Researcher: The target is a bacterial HXTX phosphoesterase, or possibly one domain of it. The site spans strands, loops and short stretches of helix, and the binder is a 78-residue minibinder.

Target sequence: MEDPIILTLKLDEESARFFDEQRSLYFPKERNYLQAHLTLFHHLPPQHFEQIHEEISLQSQQQETMLLEVSEVKMIGRGVAYKLHSEKLLQLHRHLQHTWQDWLIPQDKQKLWPHITVQNKVPPDLAKELHKALSAAFVPFNASGVGLQLWAYKGGPWELLEFVEFKQ

Starting binder: MSITVEEFNAAVKNSPELRAKAKAFAEKNGMPFDADSEDLFHALFGGADPFDPDDIEKYRLLASGGSAEALADYFDNR

This is the structural model for those sequences.
Amino acid sequence: MEDPIILTLKLDEESARFFDEQRSLYFPKERNYLQAHLTLFHHLPPQHFEQIHEEISLQSQQQETMLLEVSEVKMIGRGVAYKLHSEKLLQLHRHLQHTWQDWLIPQDKQKLWPHITVQNKVPPDLAKELHKALSAAFVPFNASGVGLQLWAYKGGPWELLEFVEFKQ
Amino acid sequence: MSITVEEFNAAVKNSPELRAKAKAFAEKNGMPFDADSEDLFHALFGGADPFDPDDIEKYRLLASGGSAEALADYFDNR
């Protein structure tokens, strides 16, 4: 496999449906190839797929379902995202960053800023209006992280390679 | 070698010239600016995608280590 690998956190079904609906409403339709997602790593080396899969399997066997707080609505310049909080997620991410440190692109070396994008690639005024509207109605709520997904980047769409469920 | 949110904020906070450029950039682009928060960093880089041609310059800025000169050039030309 030569396609770069993306790693995401999978949310519980109800939360995933909420964010997918938001994305369906606000993301430009001609650019909306993906469901809503919480990315942990944007570019992992495909030649190490087996090692990556083994490591996330080991970590998932030790990780219970994560409580996540959806805490804010944030601007991302030309769009809007929901920000999430979870100390468990940050700990898992730091561990994987350390384990894979020689493979990481600059963006994947950053401290994780957990977020789920529902709008991107729009004019800034549209993003500002959406941020204002969503913020005015926003009340923090909870979601759950239930596992990890590996994807192949196919030039726009992603192809699901594996799902590894957290410990029950 | 990439710029952290802490390094970015320190660079912008500690240079009146860079702070003025960052504020002007943020206003032009409809982004938040508060010299004491991480909001501009996340508005710039939170949605950046290494595979998206539209994000190439953001990615290059991260990879550059974010010197004051690199930041000023980015803000002035966007």

How do the two meet?

Modeller: Every structure and outcome here reflects a computational prediction of the interface, with nothing measured in a lab. The binder's third helix lies against target I76, W113 and H115, and the following loop sets P50 and F51 against target H42, H43 and Y153. Binder aspartates pair with target R31, K74 and K121, while the N-terminus reaches target P106 and Q110. Each mutant is compared with the incumbent, the best design so far.

Researcher: Binder F41, in helix 3, only grazes target Q110. What does F41S do?

Modeller: It is computed to be strongly unfavorable, and no reliable pose emerges. Such a light contact hardly explains that. The ring may support the binder's own fold, which a small polar serine could not do.

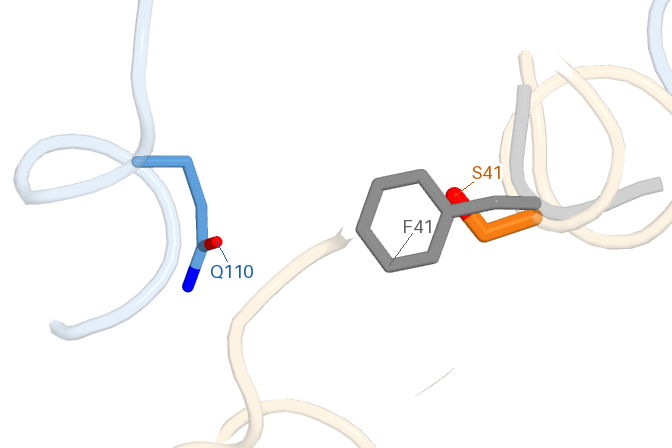
F41S beside target Q110, with the old side chain gray, the new one orange and target residues blue. Dashes in these pictures mark polar contacts in a single prediction; the text goes by what most predictions agree on, which may be fewer bonds.

Researcher: T4, in the N-terminal loop, also just brushes target Q110. What about T4I?

Modeller: That is computed to be neutral. I4 packs against Q110 and hydrogen-bonds to it through the backbone, but binder contacts with target P106, I76 and H115 disappear, perhaps cancelling the gain.

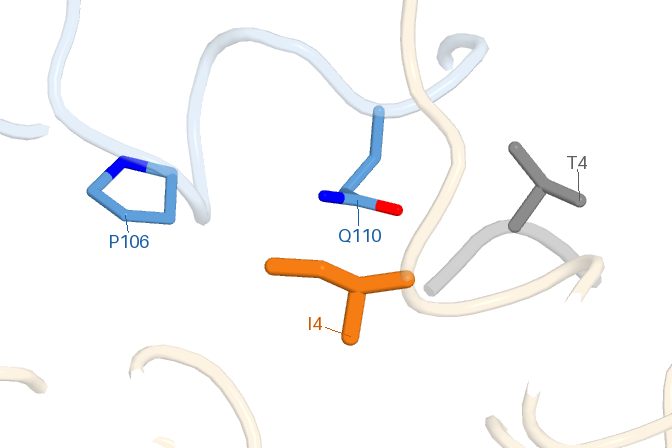
T4I with target P106 and Q110.

Researcher: D39, in helix 3, forms a salt bridge with target K74. And D39E?

Modeller: The mutant is computed to be unfavorable, with no trustworthy pose. The charge is unchanged, so the extra length may be the problem, though that is uncertain without a structure to inspect.

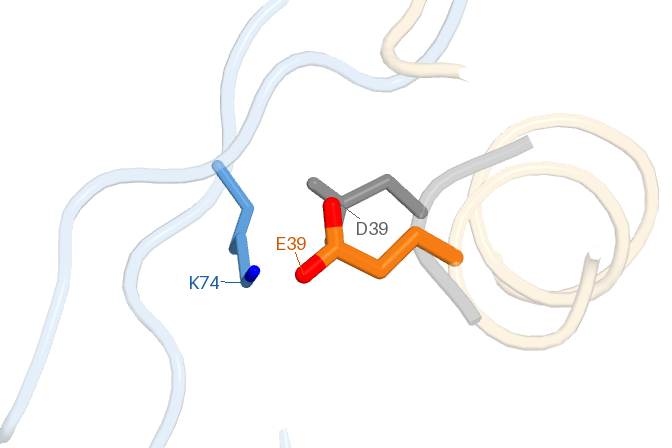
D39E with target K74.

Researcher: Take V5E+A48S. V5, in helix 1, skims target Q110, and the backbone of loop residue A48 hydrogen-bonds to target Q107.

Modeller: The pair is computed to make no real difference. S48 keeps that bond, which needs no particular side chain. E5 gains a backbone bond to Q110 while binder S2 loses its own bond there, an apparently even trade.

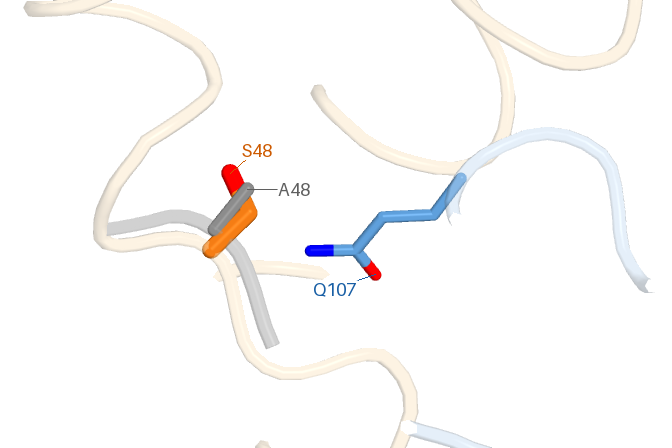
A48S with target Q107.

Researcher: What of I3Q+N29I+G47N? I3 has a backbone bond to target Q110. N29, in helix 2, lightly meets target G77 and P124, and G47, in helix 3, grazes target I76 and N120.

Modeller: Together they are computed to be neutral. Q3 retains the bond, I29 packs against G77 and P124, and N47 hydrogen-bonds to target H115 and T117. Burying a polar amide costs it its water, which may offset the new bonds.

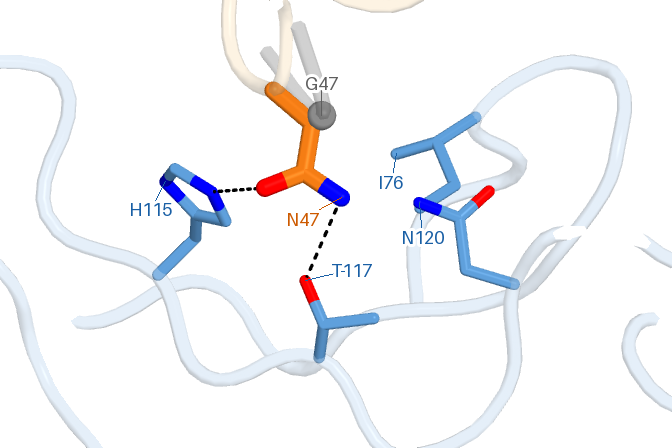
G47N with target I76, H115, T117 and N120.

Researcher: G46, in helix 3, makes a backbone hydrogen bond to target H115. How does G46A fare?

Modeller: It is computed to be favorable and becomes the incumbent. The bond survives, and the new methyl group rests against target W113 and H115. It probably fills a small gap, and alanine also suits a helix better than glycine.

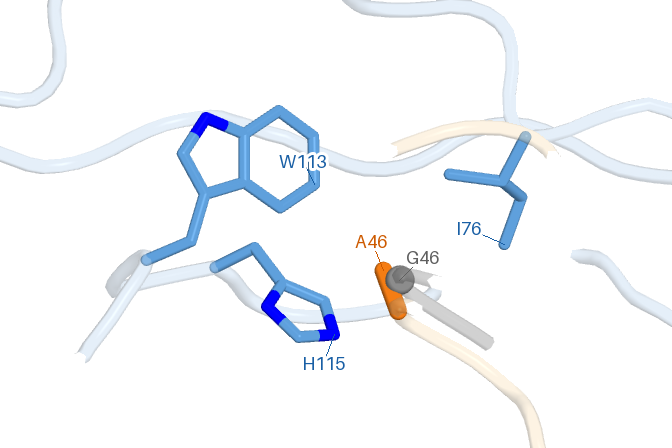
G46A with target I76, W113 and H115.

Researcher: Consider M31N+H42M+A43V. Loop residue M31 lies against target G77. In helix 3, binder H42 lies against target W113, and A43 against target I76.

Modeller: This one is computed to be unfavorable. N31 and M42 keep their partners, but V43 only skims target K74 through G77, and binder S2 loses its hold on target P106 and Q110. A branched valine may fit poorly here, though any of the three could be responsible.

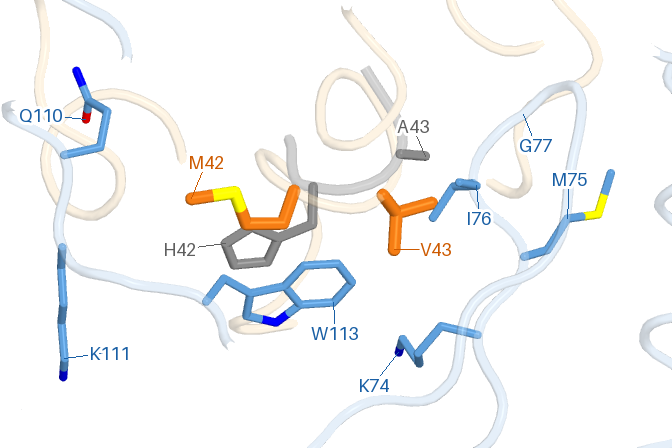
A43V and H42M with target K74, M75, I76, G77, Q110, K111 and W113.

Researcher: How about I3L+N9Q+F51Y? I3 has its backbone bond to target Q110, N9 in helix 1 has no steady partner, and loop residue F51 nestles against target P4, H43 and Y153.

Modeller: The combination is computed to be favorable, so all three carry forward. L3 keeps the bond and Q9 stays clear of the target. Y51 preserves the aromatic packing and adds a hydrogen bond to H43. That makes tyrosine the likeliest contributor, although it is not tested alone.

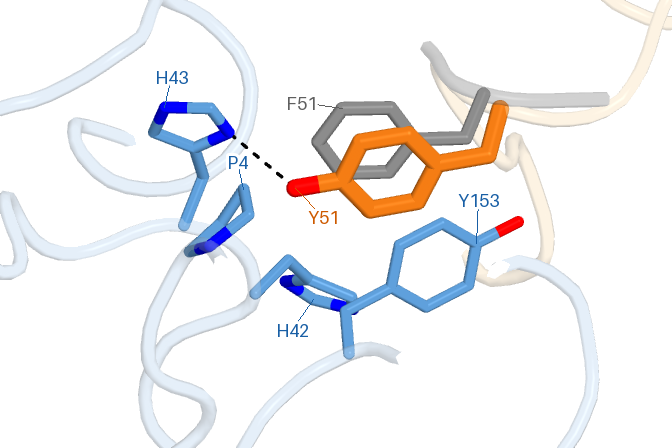
F51Y with target P4, H42, H43 and Y153.

Researcher: In F41L+Y59R, F41 starts out grazing target Q110, and Y59, in helix 4, rests on target P106. What happens?

Modeller: The change is computed to be unfavorable. Neither new residue holds a steady target contact, and binder A63 also leaves P106. A charged arginine may be a poor partner for proline's nonpolar ring, but losing F41 could matter as much.

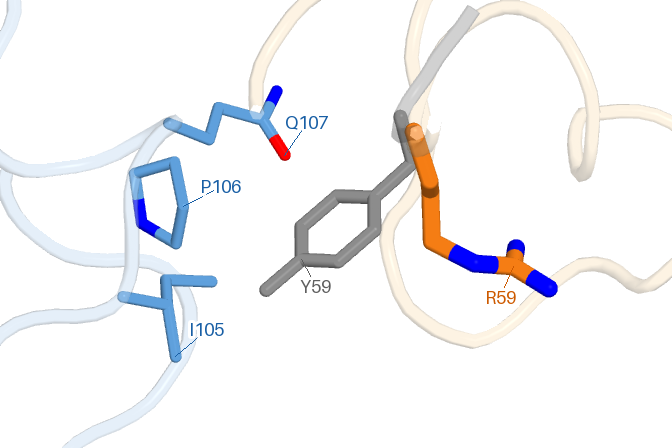
Y59R with target I105, P106 and Q107.

Researcher: Binder H42 both packs against target W113 and hydrogen-bonds to it. What does H42N do?

Modeller: Its effect is computed to be neutral. N42 still touches W113 but lacks the hydrogen bond, suggesting that bond is dispensable or is compensated by a new one from binder F45's backbone to target Q107.

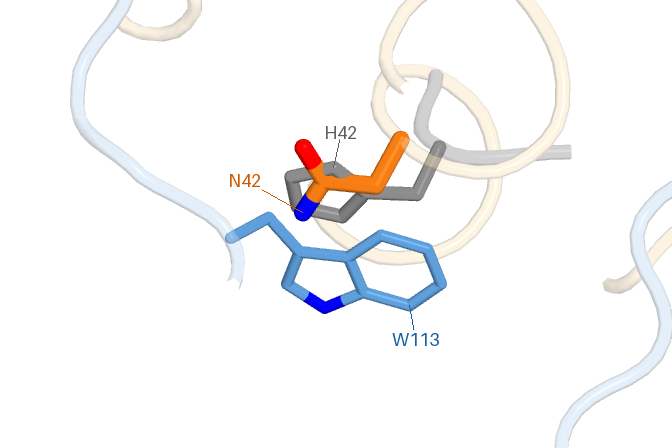
H42N with target W113.

Researcher: And G47S+Y59L? G47 now brushes target Q107 and N120, while Y59 sits on target P106.

Modeller: This mutant is computed to be strongly favorable and takes over as incumbent. S47 packs against target I76, and L59 against Q107. Elsewhere, binder F45 gains a backbone bond to Q107, Y51 reaches target I6, and L62 meets target Q110. A small addition at 47 and a more compact side chain at 59 may let both helices settle, but their shares cannot be separated.

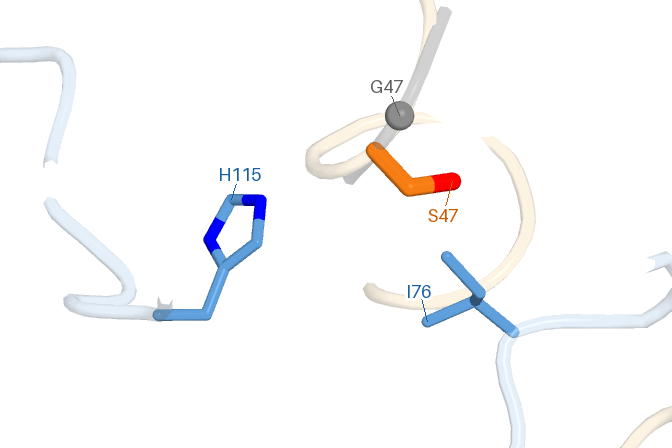
G47S with target I76 and H115.

Researcher: Try F41L+F45M, both in helix 3. F41 now packs against target Q110, and F45 has that backbone bond to target Q107.

Modeller: They are computed to be strongly unfavorable. M45 touches Q110, but L41 has no lasting contact. Binder L59 and L62 come off Q107, and P50 off target I105. Losses so widespread suggest that one or both rings brace the binding face.

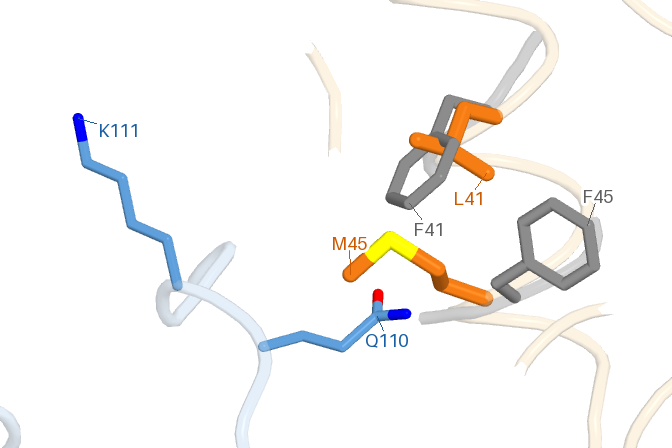
F45M and F41L with target Q110 and K111.

Researcher: What about A43L+A48S? A43 sits against target I76, and A48's backbone bonds to target Q107.

Modeller: Unfavorable is how this pair is computed. S48 keeps the bond, while L43 spreads over I76 and target G77, and binder M31 loses G77. Since A48S appears in an earlier neutral mutant, crowding by leucine is the likelier cause.

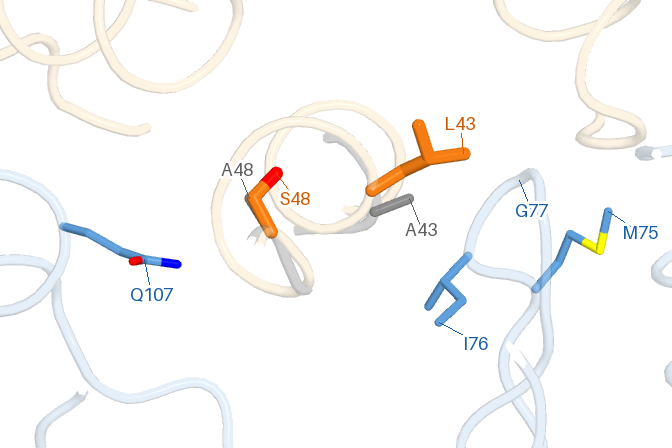
A43L and A48S with target M75, I76, G77 and Q107.

Researcher: Take G30I+L62M. Loop residue G30 skims target M75, G77 and P124, and L62, in helix 4, packs against target Q107 and Q110.

Modeller: They are computed to leave things about level. I30 reaches target P124, D125 and K128, and M62 adds target P106, but binder D54 loses its salt bridge with target R31. Extra packing at the rim seems to buy little.

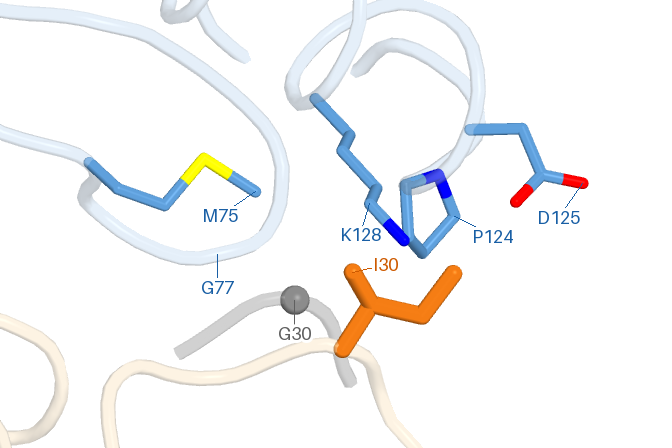
G30I with target M75, G77, P124, D125 and K128.

Researcher: What of M31K+F41L+F45I? M31 rests on target G77 and F41 on target Q110, and F45's backbone bonds to target Q107.

Modeller: The set is computed to be strongly unfavorable. The pose shifts, and although I45 keeps its bond, neither K31 nor L41 finds a steady partner. Binder L3, H42 and P50 lose contacts too. Removing both phenylalanines again may undermine the binding face, with the lysine's part unclear.

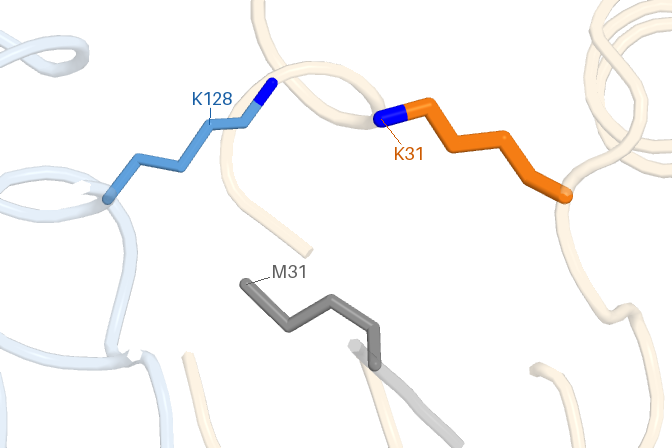
M31K with target K128, the old binder overlaid on the new pose.

Researcher: A46 packs against target W113. How does A46Y fare?

Modeller: It is computed to be unfavorable. Y46 touches target H42, Q110, L112, W113 and H115, with a backbone bond to target Q107, so it hardly lacks contacts. The space probably suits a methyl group but accommodates a ring only with strain.

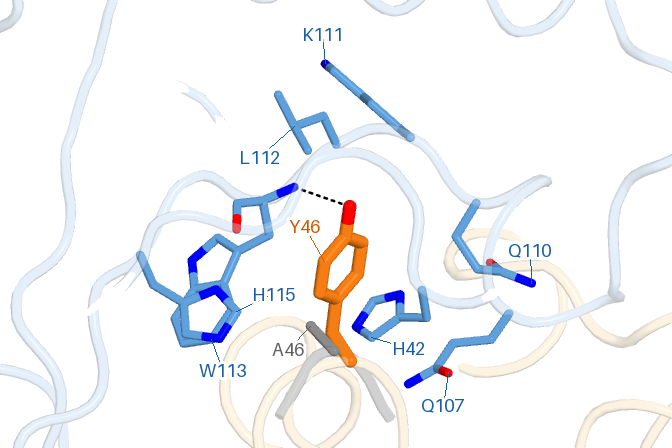
A46Y with target H42, Q107, Q110, K111, L112, W113 and H115.

Researcher: Which design comes out best overall?

Modeller: The one carrying I3L+N9Q+G46A+G47S+F51Y+Y59L. It is computed to be far more favorable than the start, with a confidently predicted interface.

Final binder: MSLTVEEFQAAVKNSPELRAKAKAFAEKNGMPFDADSEDLFHALFASADPYDPDDIEKLRLLASGGSAEALADYFDNR

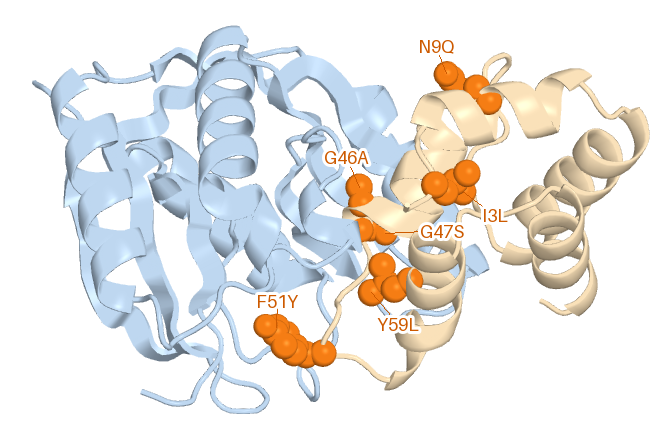
The final complex, with the target pale blue, the binder pale orange and side chains that differ from the start as orange spheres.

Researcher: So what does this target want from a binder?

Modeller: The predictions favor small side chains where helix 3 meets target I76 and W113: alanine at binder 43 and 46, and serine at 47. They favor tyrosine at 51, packing among target P4, I6, H43 and Y153 while hydrogen-bonding to H43, and leucine at 59 against target Q107. Only the choice at 46 is isolated by single mutations.

The preferred design also keeps F41 and F45, with aspartates at 39, 52, 54 and 55 facing target K74, K121 and R31. Binder 3 and 48 bond through the backbone and appear more tolerant. The predictions argue against replacing F41, lengthening D39, putting a large ring at 46 and, less certainly, enlarging A43. Close fit appears to matter more here than simply adding contacts.